Recognition of a TerB family protein by a helical minibinder

The target was a bacterial tellurite resistance protein of the TerB family, or possibly one domain of it.

Target sequence: MGKHKNWSEKEFRAYLFLYAADSNFEYNAEEKSFIESKFDVKTLEAIKSETDNLNDFQRSKIITDYIKLKNIKQKKLDQMLDEIKEVYLADGRFDQYEQSIFKMLKKKMKAK

Starting minibinder, 77 residues: NNIEETIDKIIYYTAIAAVLIPQVEIVEKEIKKLIKEGKGKKKIKELKKILIVLLSMLMDAYMKLMDSIEKLIKLTQ

Structure prediction before any mutation:
Amino acid sequence: MGKHKNWSEKEFRAYLFLYAADSNFEYNAEEKSFIESKFDVKTLEAIKSETDNLNDFQRSKIITDYIKLKNIKQKKLDQMLDEIKEVYLADGRFDQYEQSIFKMLKKKMKAK
Amino acid sequence: NNIEETIDKIIYYTAIAAVLIPQVEIVEKEIKKLIKEGKGKKKIKELKKILIVLLSMLMDAYMKLMDSIEKLIKLTQ
């Protein structure tokens, strides 16, 4: 639970990609392959292992806590959001459900 | 007073979040079950609409809770 405080930025980005993928119930092989092209499998598995049993409230708290702890500026958060959007675009669809989930993530990713 | 009001908000939004979390889990489980069965696309669409409403309410409660906690910390320092 406390290990996310020590995440590198790359590990935080990997978490955000996994967070986006987890919210997409129809996650397919193309989206999985896309994420695995960005991050090594050991990193992804370590983050999954640390966070798989958390509810949505706890998962959201990790995002906002990390941003505040590391004082991440809005420009960098916006870059991360652009990258995360690519997860939803990987299968050629960005449906109304995915747009709503992305909009909620965007609200969480505000510089403090 | 300001401290009492802030504590009341923390209690209130914690209670709201506690109600919403299991409801989100129930809807998520049902969506996952239907996807696994490969049927019920119309039902999945309906459940996704419900889920968005629940997640929006949970996010609102979360943000108000965090704001209240920050305010309480400032008031007691």

The site on the target combined aromatic residues (F25, F57, Y97) and the nonpolar I101 and M104 with acidic groups (D22, D56) and lysines (K61, K107, K108). Two binder helices lay against it. Each round applied several substitutions to the current lead, the best design up to that point. All structures and changes in binding were computational estimates, and none was checked by experiment.

Round 1. Together, L51W, I52Y and L58M were expected to reduce affinity. On the binder's second helix, W51 gave up target Y97, reached S23 and I101, and hydrogen-bonded to D56, while Y52 and M58 kept their predecessors' partners. Elsewhere, binder A17, I21 and M59 lost contact with target F57, N55 and M104, respectively, suggesting that the larger rings shifted the fit. The starting design remained the lead.

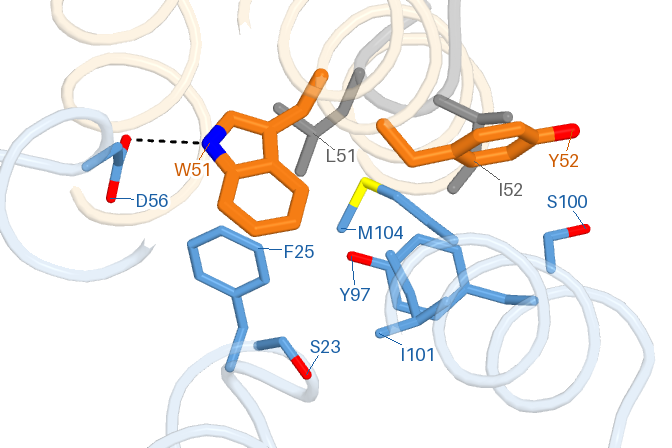
Binder I52Y and L51W near target F25, D56, Y97 and I101, with old side chains gray, new ones orange and target residues blue. The close-ups each come from a single predicted structure, whose polar contacts are dashed; the text goes by what most predictions agree on, which may be fewer bonds.

Round 2. The set L51M, M59E and L65E was predicted to be damaging and was not kept. Binder E59 formed a salt bridge with target K108 but surrendered the methionine's packing against M104 and K107. Binder M51 lost target F25, and E65 only grazed target F57. The ion pair apparently did not repay the lost nonpolar contact.

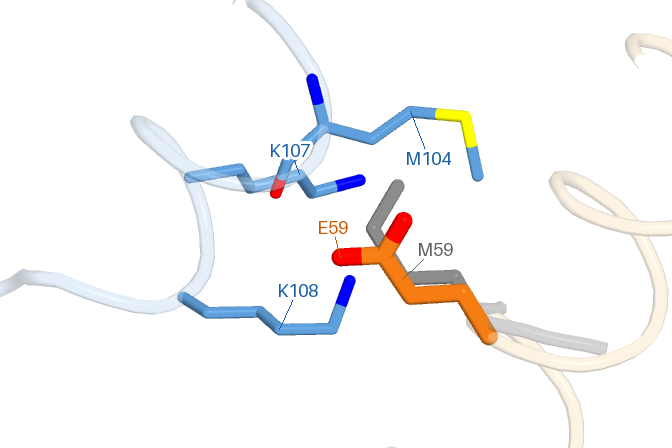
Binder M59E beside target M104, K107 and K108.

Round 3. K48I, S56W and M59D were expected to reduce affinity greatly, leaving the lead unchanged. Binder W56 lay against target K103, M104 and K107, and binder D59 paired with target K107 and K108. However, I48 lacked the lysine's salt bridge to target E26, and binder I52 and L55 lost target I101 and D56. These losses, or the cost of stripping water from the aspartate, may have outweighed the gains.

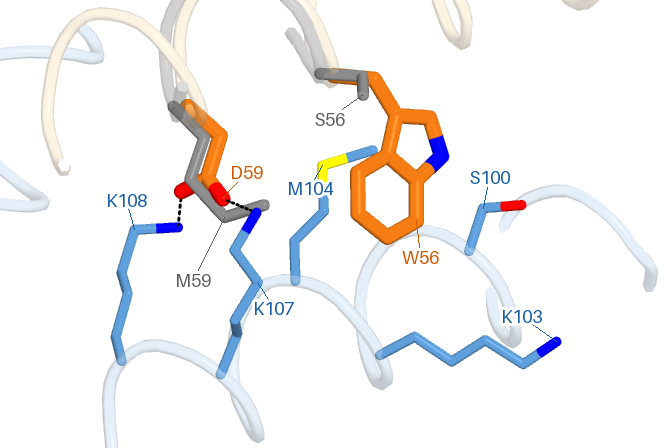
Binder M59D and S56W with target K103, M104, K107 and K108.

Round 4. The pair K32R and Y62D was expected to enhance affinity, and both substitutions were carried forward. On the first helix, R32 kept the contact with target F25 and added a salt bridge to D22. On the second, D62 lost the tyrosine's hydrogen bond to target T64 but stayed against F57 and paired with K61. Matching charges at two separate places plausibly outweighed some lost packing elsewhere, although neither substitution was tested alone.

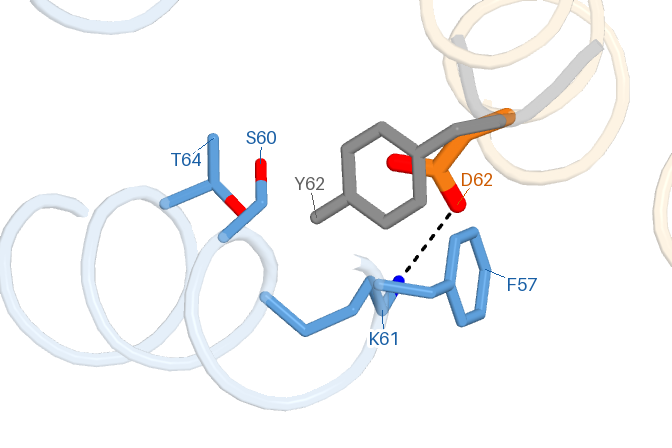
Binder Y62D among target F57, S60, K61 and T64.

Round 5. I21Y, R32L and L51I were predicted to be severely damaging and were discarded. Binder L32 still touched target F25 but had no charge to offer D22. Position 21 moved from target F57 to D56, and position 51 lost target Y97. Binder L58 also left F57, and the bridge from D62 to target K61 broke, so the disturbance appeared to spread beyond the substituted sites.

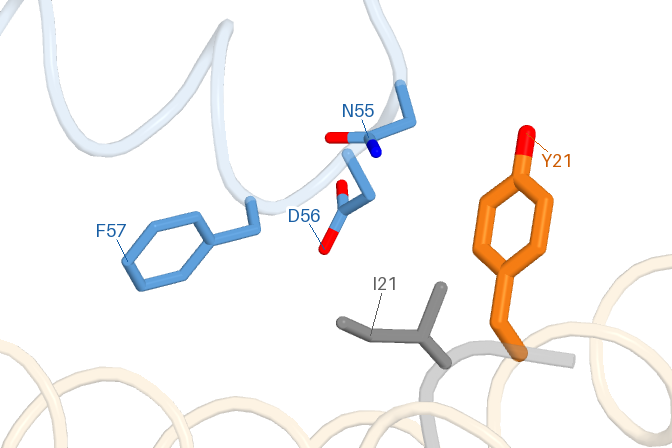
Binder I21Y near target N55, D56 and F57.

Round 6. With I52M and D62M, affinity was expected to fall, and the current lead stood. Binder M52 met the same target residues as the isoleucine: Y97, S100, I101 and M104. Binder M62 packed against target F57, S60 and K61 but could form no salt bridge. Losing that charge pair was a likely cost, which added contacts along the first helix did not offset.

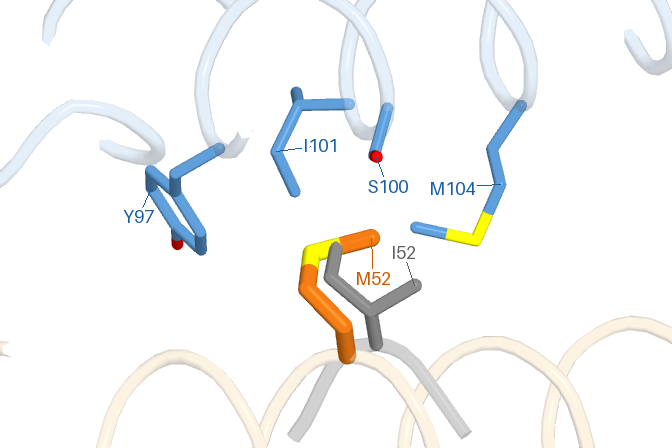
Binder I52M against target Y97, S100, I101 and M104.

Round 7. Combining I21W, I31M and S56W was expected to reduce affinity sharply, so none was retained. Binder M31 kept target F25, and W56 reached target K103 and M104. Like the earlier tyrosine, W21 traded target F57 for D56, and again binder L58 lost F57 and D62 lost its bridge to target K61. The repetition suggested that a large ring at position 21 displaced neighboring contacts.

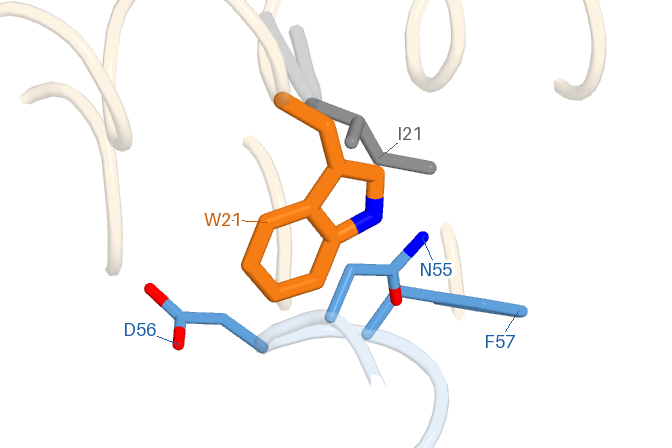
Binder I21W beside target N55, D56 and F57.

Round 8. E28K, I52L and L58E were predicted to be advantageous, and this variant became the current lead. Binder E28 had sat near the like charge of target D56, whereas K28 bridged both D22 and D56 while still touching F25. Nearby, binder V24 gained contact with D56, and E25 met target N55 and hydrogen-bonded to the D56 backbone. Binder L52 kept the same partners. The charge reversal probably compensated for E58, which retained target F57 but brought another acid close to D56.

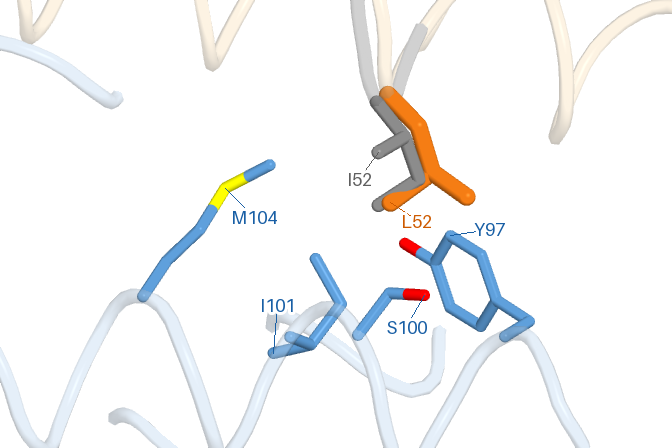
Binder I52L with target Y97, S100, I101 and M104.

Round 9. The combination of I21F, K48F and L55E was predicted to be highly damaging and was dropped. In the lead, these positions touched target F57, Y97 and M104, respectively. The variant could not be placed reliably on the target, so its contacts offered no explanation. Crowding by the rings or a charge beside nonpolar M104 were both possible causes.

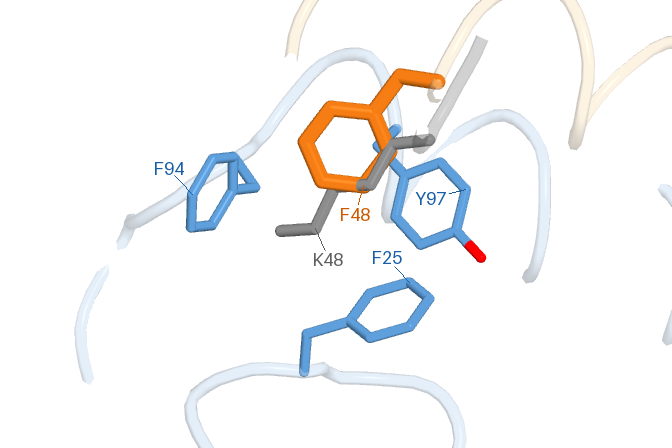
Binder K48F near target F25, F94 and Y97.

Round 10. For I21Y and K48Y, a large reduction in affinity was expected, and neither was kept. Binder Y48 added target F25 to its contact with Y97, but Y21 left target F57 for N55. Binder V24 lost target D56, and E25 exchanged its backbone hydrogen bond for an approach to that residue's negative charge. A ring at position 21 again seemed to unsettle its surroundings.

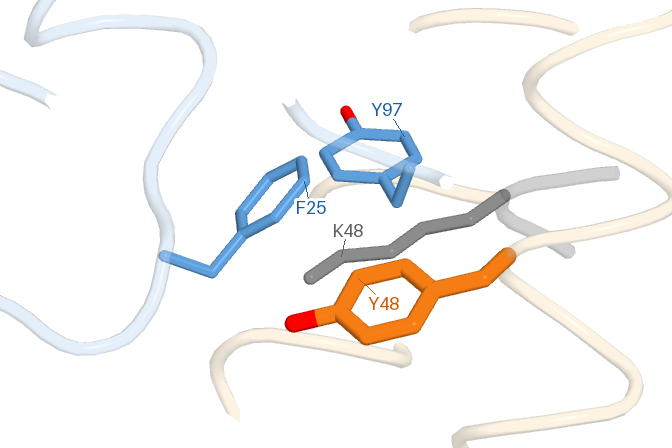
Binder K48Y beside target F25 and Y97.

Round 11. E25R, I31K and R32A were expected to reduce affinity markedly and were set aside. Neither R25 nor A32 held a stable contact, which removed the hydrogen bond to the target D56 backbone and the bridge to D22. Binder K31 only brushed target F25, and I35 lost it. Uncovering this aromatic ring probably compounded the polar losses.

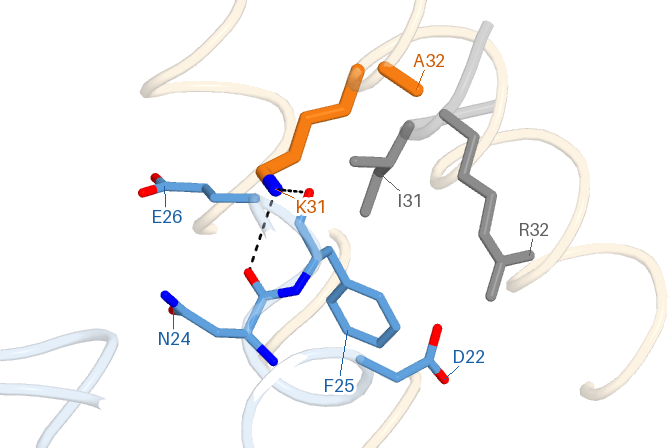
Binder I31K and R32A with target D22, N24, F25 and E26.

Round 12. Introducing I21V, I31Y and K48W was predicted to be very damaging, and the lead was unchanged. The original side chains had rested on target F57, F25 and Y97, respectively, but no dependable bound arrangement emerged for the variant. The rings may have been too bulky or the valine too short, and these possibilities could not be separated.

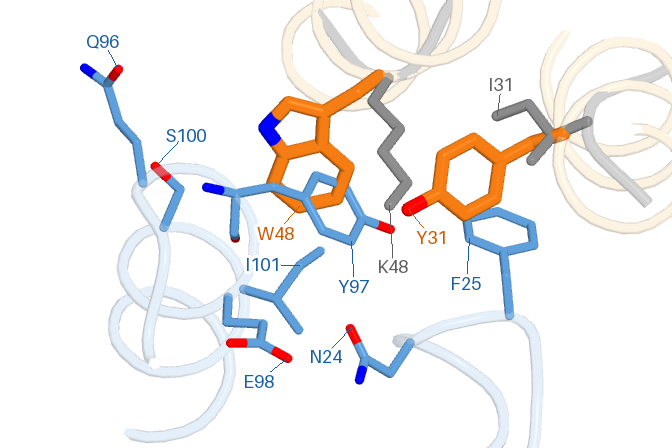
Binder K48W and I31Y, overlaid on the earlier design's pose, near target F25, Y97 and I101.

Round 13. E25R with I31Y was expected to reduce affinity steeply and was not adopted. The modeled binding mode was too uncertain to interpret. Arginine may have forfeited the glutamate's hydrogen bond to the target D56 backbone, as in round 11, and tyrosine may have fitted target F25 less well than isoleucine did.

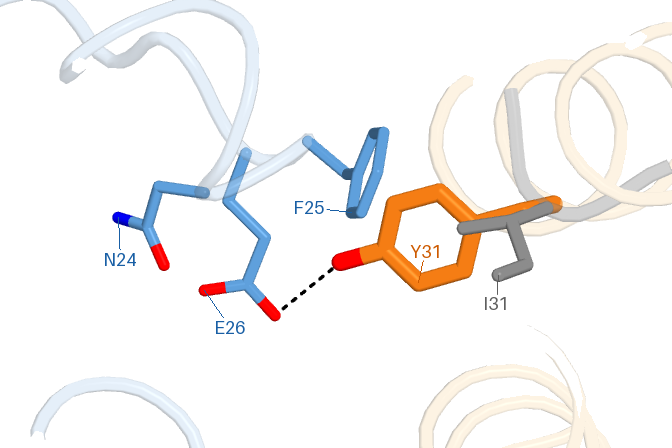
Binder I31Y beside target N24, F25 and E26.

Round 14. L52I, L55K and E58M were predicted to be tolerated, with essentially no change in affinity, and the current lead was retained. Binder K55 kept target M104, reached I101 and formed a salt bridge with D56. Binder M58 stayed on target F57 without the acid's repulsion, while I52 lost target M104. The contacts did not readily explain the even result, though partly burying a lysine may have canceled the gains.

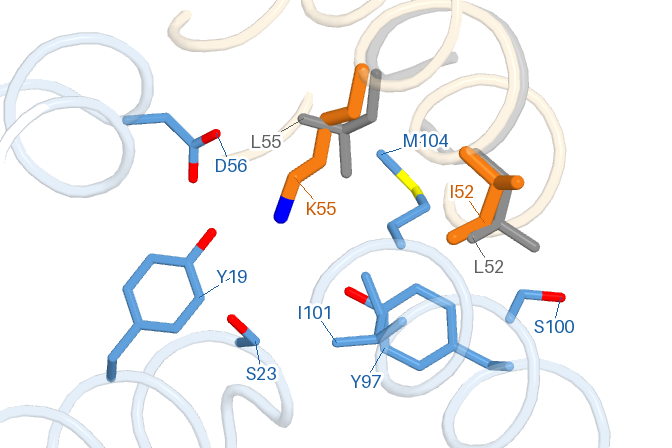
Binder L52I and L55K among target D56, Y97, I101 and M104.

Round 15. The set V24H, S56Y and M66E was predicted to be strongly damaging and went no further. Binder H24 added a hydrogen bond to the valine's contact with target D56, E66 turned a glancing contact with target K61 into a salt bridge, and Y56, like the serine, scarcely met target M104. One repulsion with D56 replaced another, passing from binder E58 to E25. These contacts did not account for so large a loss.

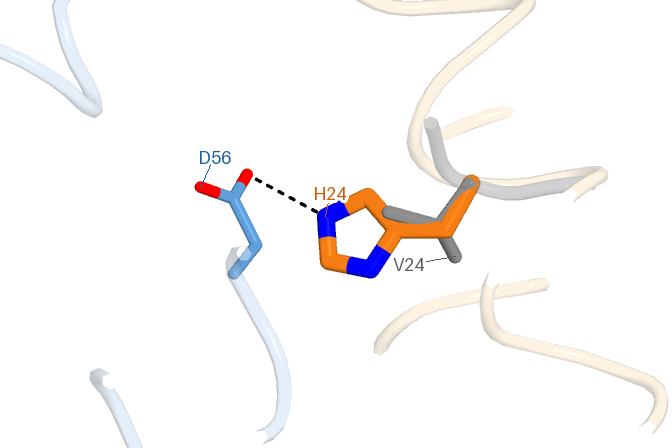
Binder V24H next to target D56.

Round 16. With K28M, S56N and E58I, affinity was expected to drop greatly, and the lead stayed in place. No reliable complex was obtained, so the new contacts were unknown. Methionine could not reproduce the salt bridges from binder K28 to target D22 and D56, making their loss a plausible cause. By comparison, binder S56 had hardly touched the target, and E58 had been near a like charge.

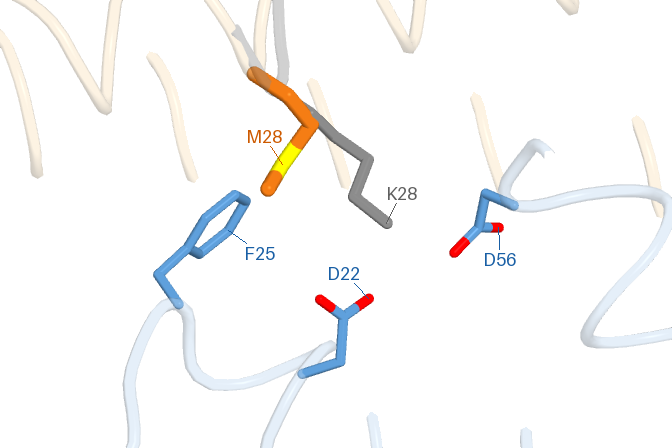
Binder K28M, overlaid on the earlier design's pose, with target D22, F25 and D56.

Round 17. A17L, L52I and E58I were expected to enhance affinity, and all entered the lead. Binder L17 reached target F57, where the alanine had no lasting contact. Binder I58 packed against the same ring without placing an acid near target D56, and I52 kept target Y97, S100 and I101 while losing M104. Fuller nonpolar cover of F57 and relief of repulsion were the likely benefits, but no substitution could be credited alone.

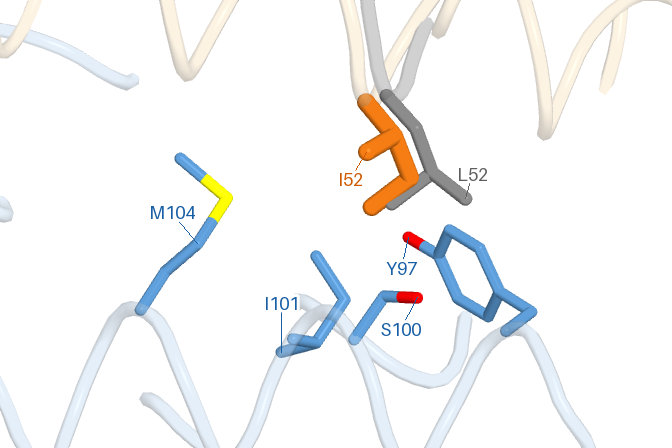
Binder L52I near target Y97, S100, I101 and M104.

Round 18. E25F, I35E and K48H were predicted to be severely damaging and were not carried forward. In the lead, E25 hydrogen-bonded to the target D56 backbone, I35 touched target F25, and K48 lay against target F25 and Y97. The variant had no trustworthy placement, but phenylalanine could not supply that side-chain hydrogen bond, and an acid at position 35 probably suited the aromatic surface poorly.

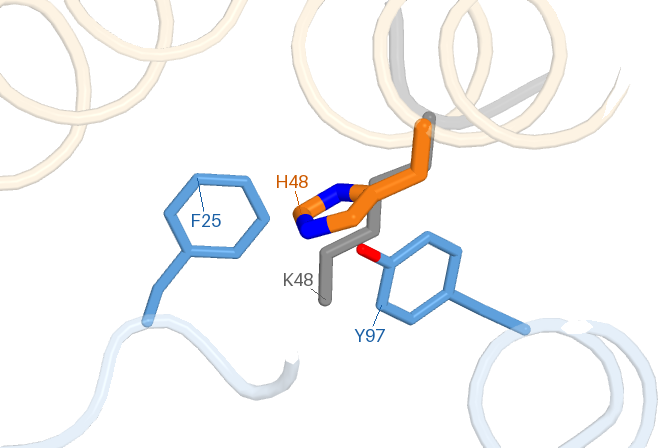
Binder K48H, overlaid on the earlier design's pose, beside target F25 and Y97.

The best design overall came from round 17 and was predicted to bind far better than the start, with a confidently modeled interface. It carried A17L, E28K, K32R, L58I and Y62D, position 52 having returned to isoleucine.

Final sequence: NNIEETIDKIIYYTAILAVLIPQVEIVKKEIRKLIKEGKGKKKIKELKKILIVLLSMIMDADMKLMDSIEKLIKLTQ

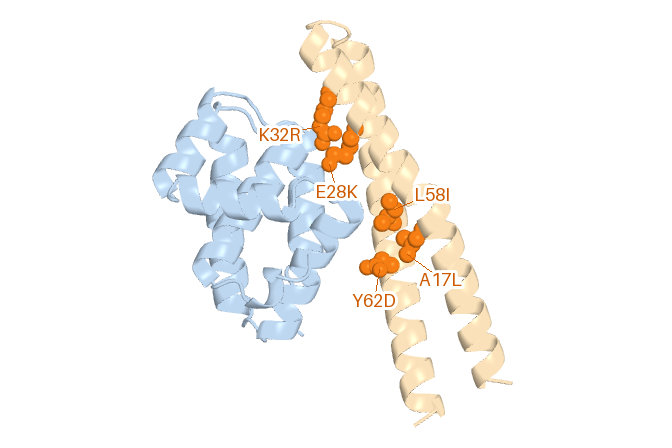
The whole final complex, with the target pale blue, the binder pale orange and side chains that differ from the start as orange spheres.

The predictions favored a binder that covered the target's aromatic rings with medium-sized aliphatic side chains. Binder L17, I21 and I58 gathered around target F57, while I31, I35 and L51 covered target F25. Binder K48, L51 and I52 met target Y97, and L55 and M59 extended the packing to target M104. Around these patches, the favored polar groups complemented the target: positive K28 and R32 for target D22, with K28 also reaching D56, negative D62 for target K61, and E25 as a hydrogen-bond partner for the target D56 backbone.

The predictions disfavored variants with aromatic rings at binder positions 21, 31, 48 or 56, charges in place of nonpolar residues at 31, 35 or 59, or uncharged replacements for the salt-bridging residues at 28, 32 and 62. Because substitutions always came in groups, these preferences remained inferences. Added contacts alone were a poor guide, and predicted affinity rose when charges were better matched while the packing on target F25, F57 and Y97 was largely preserved.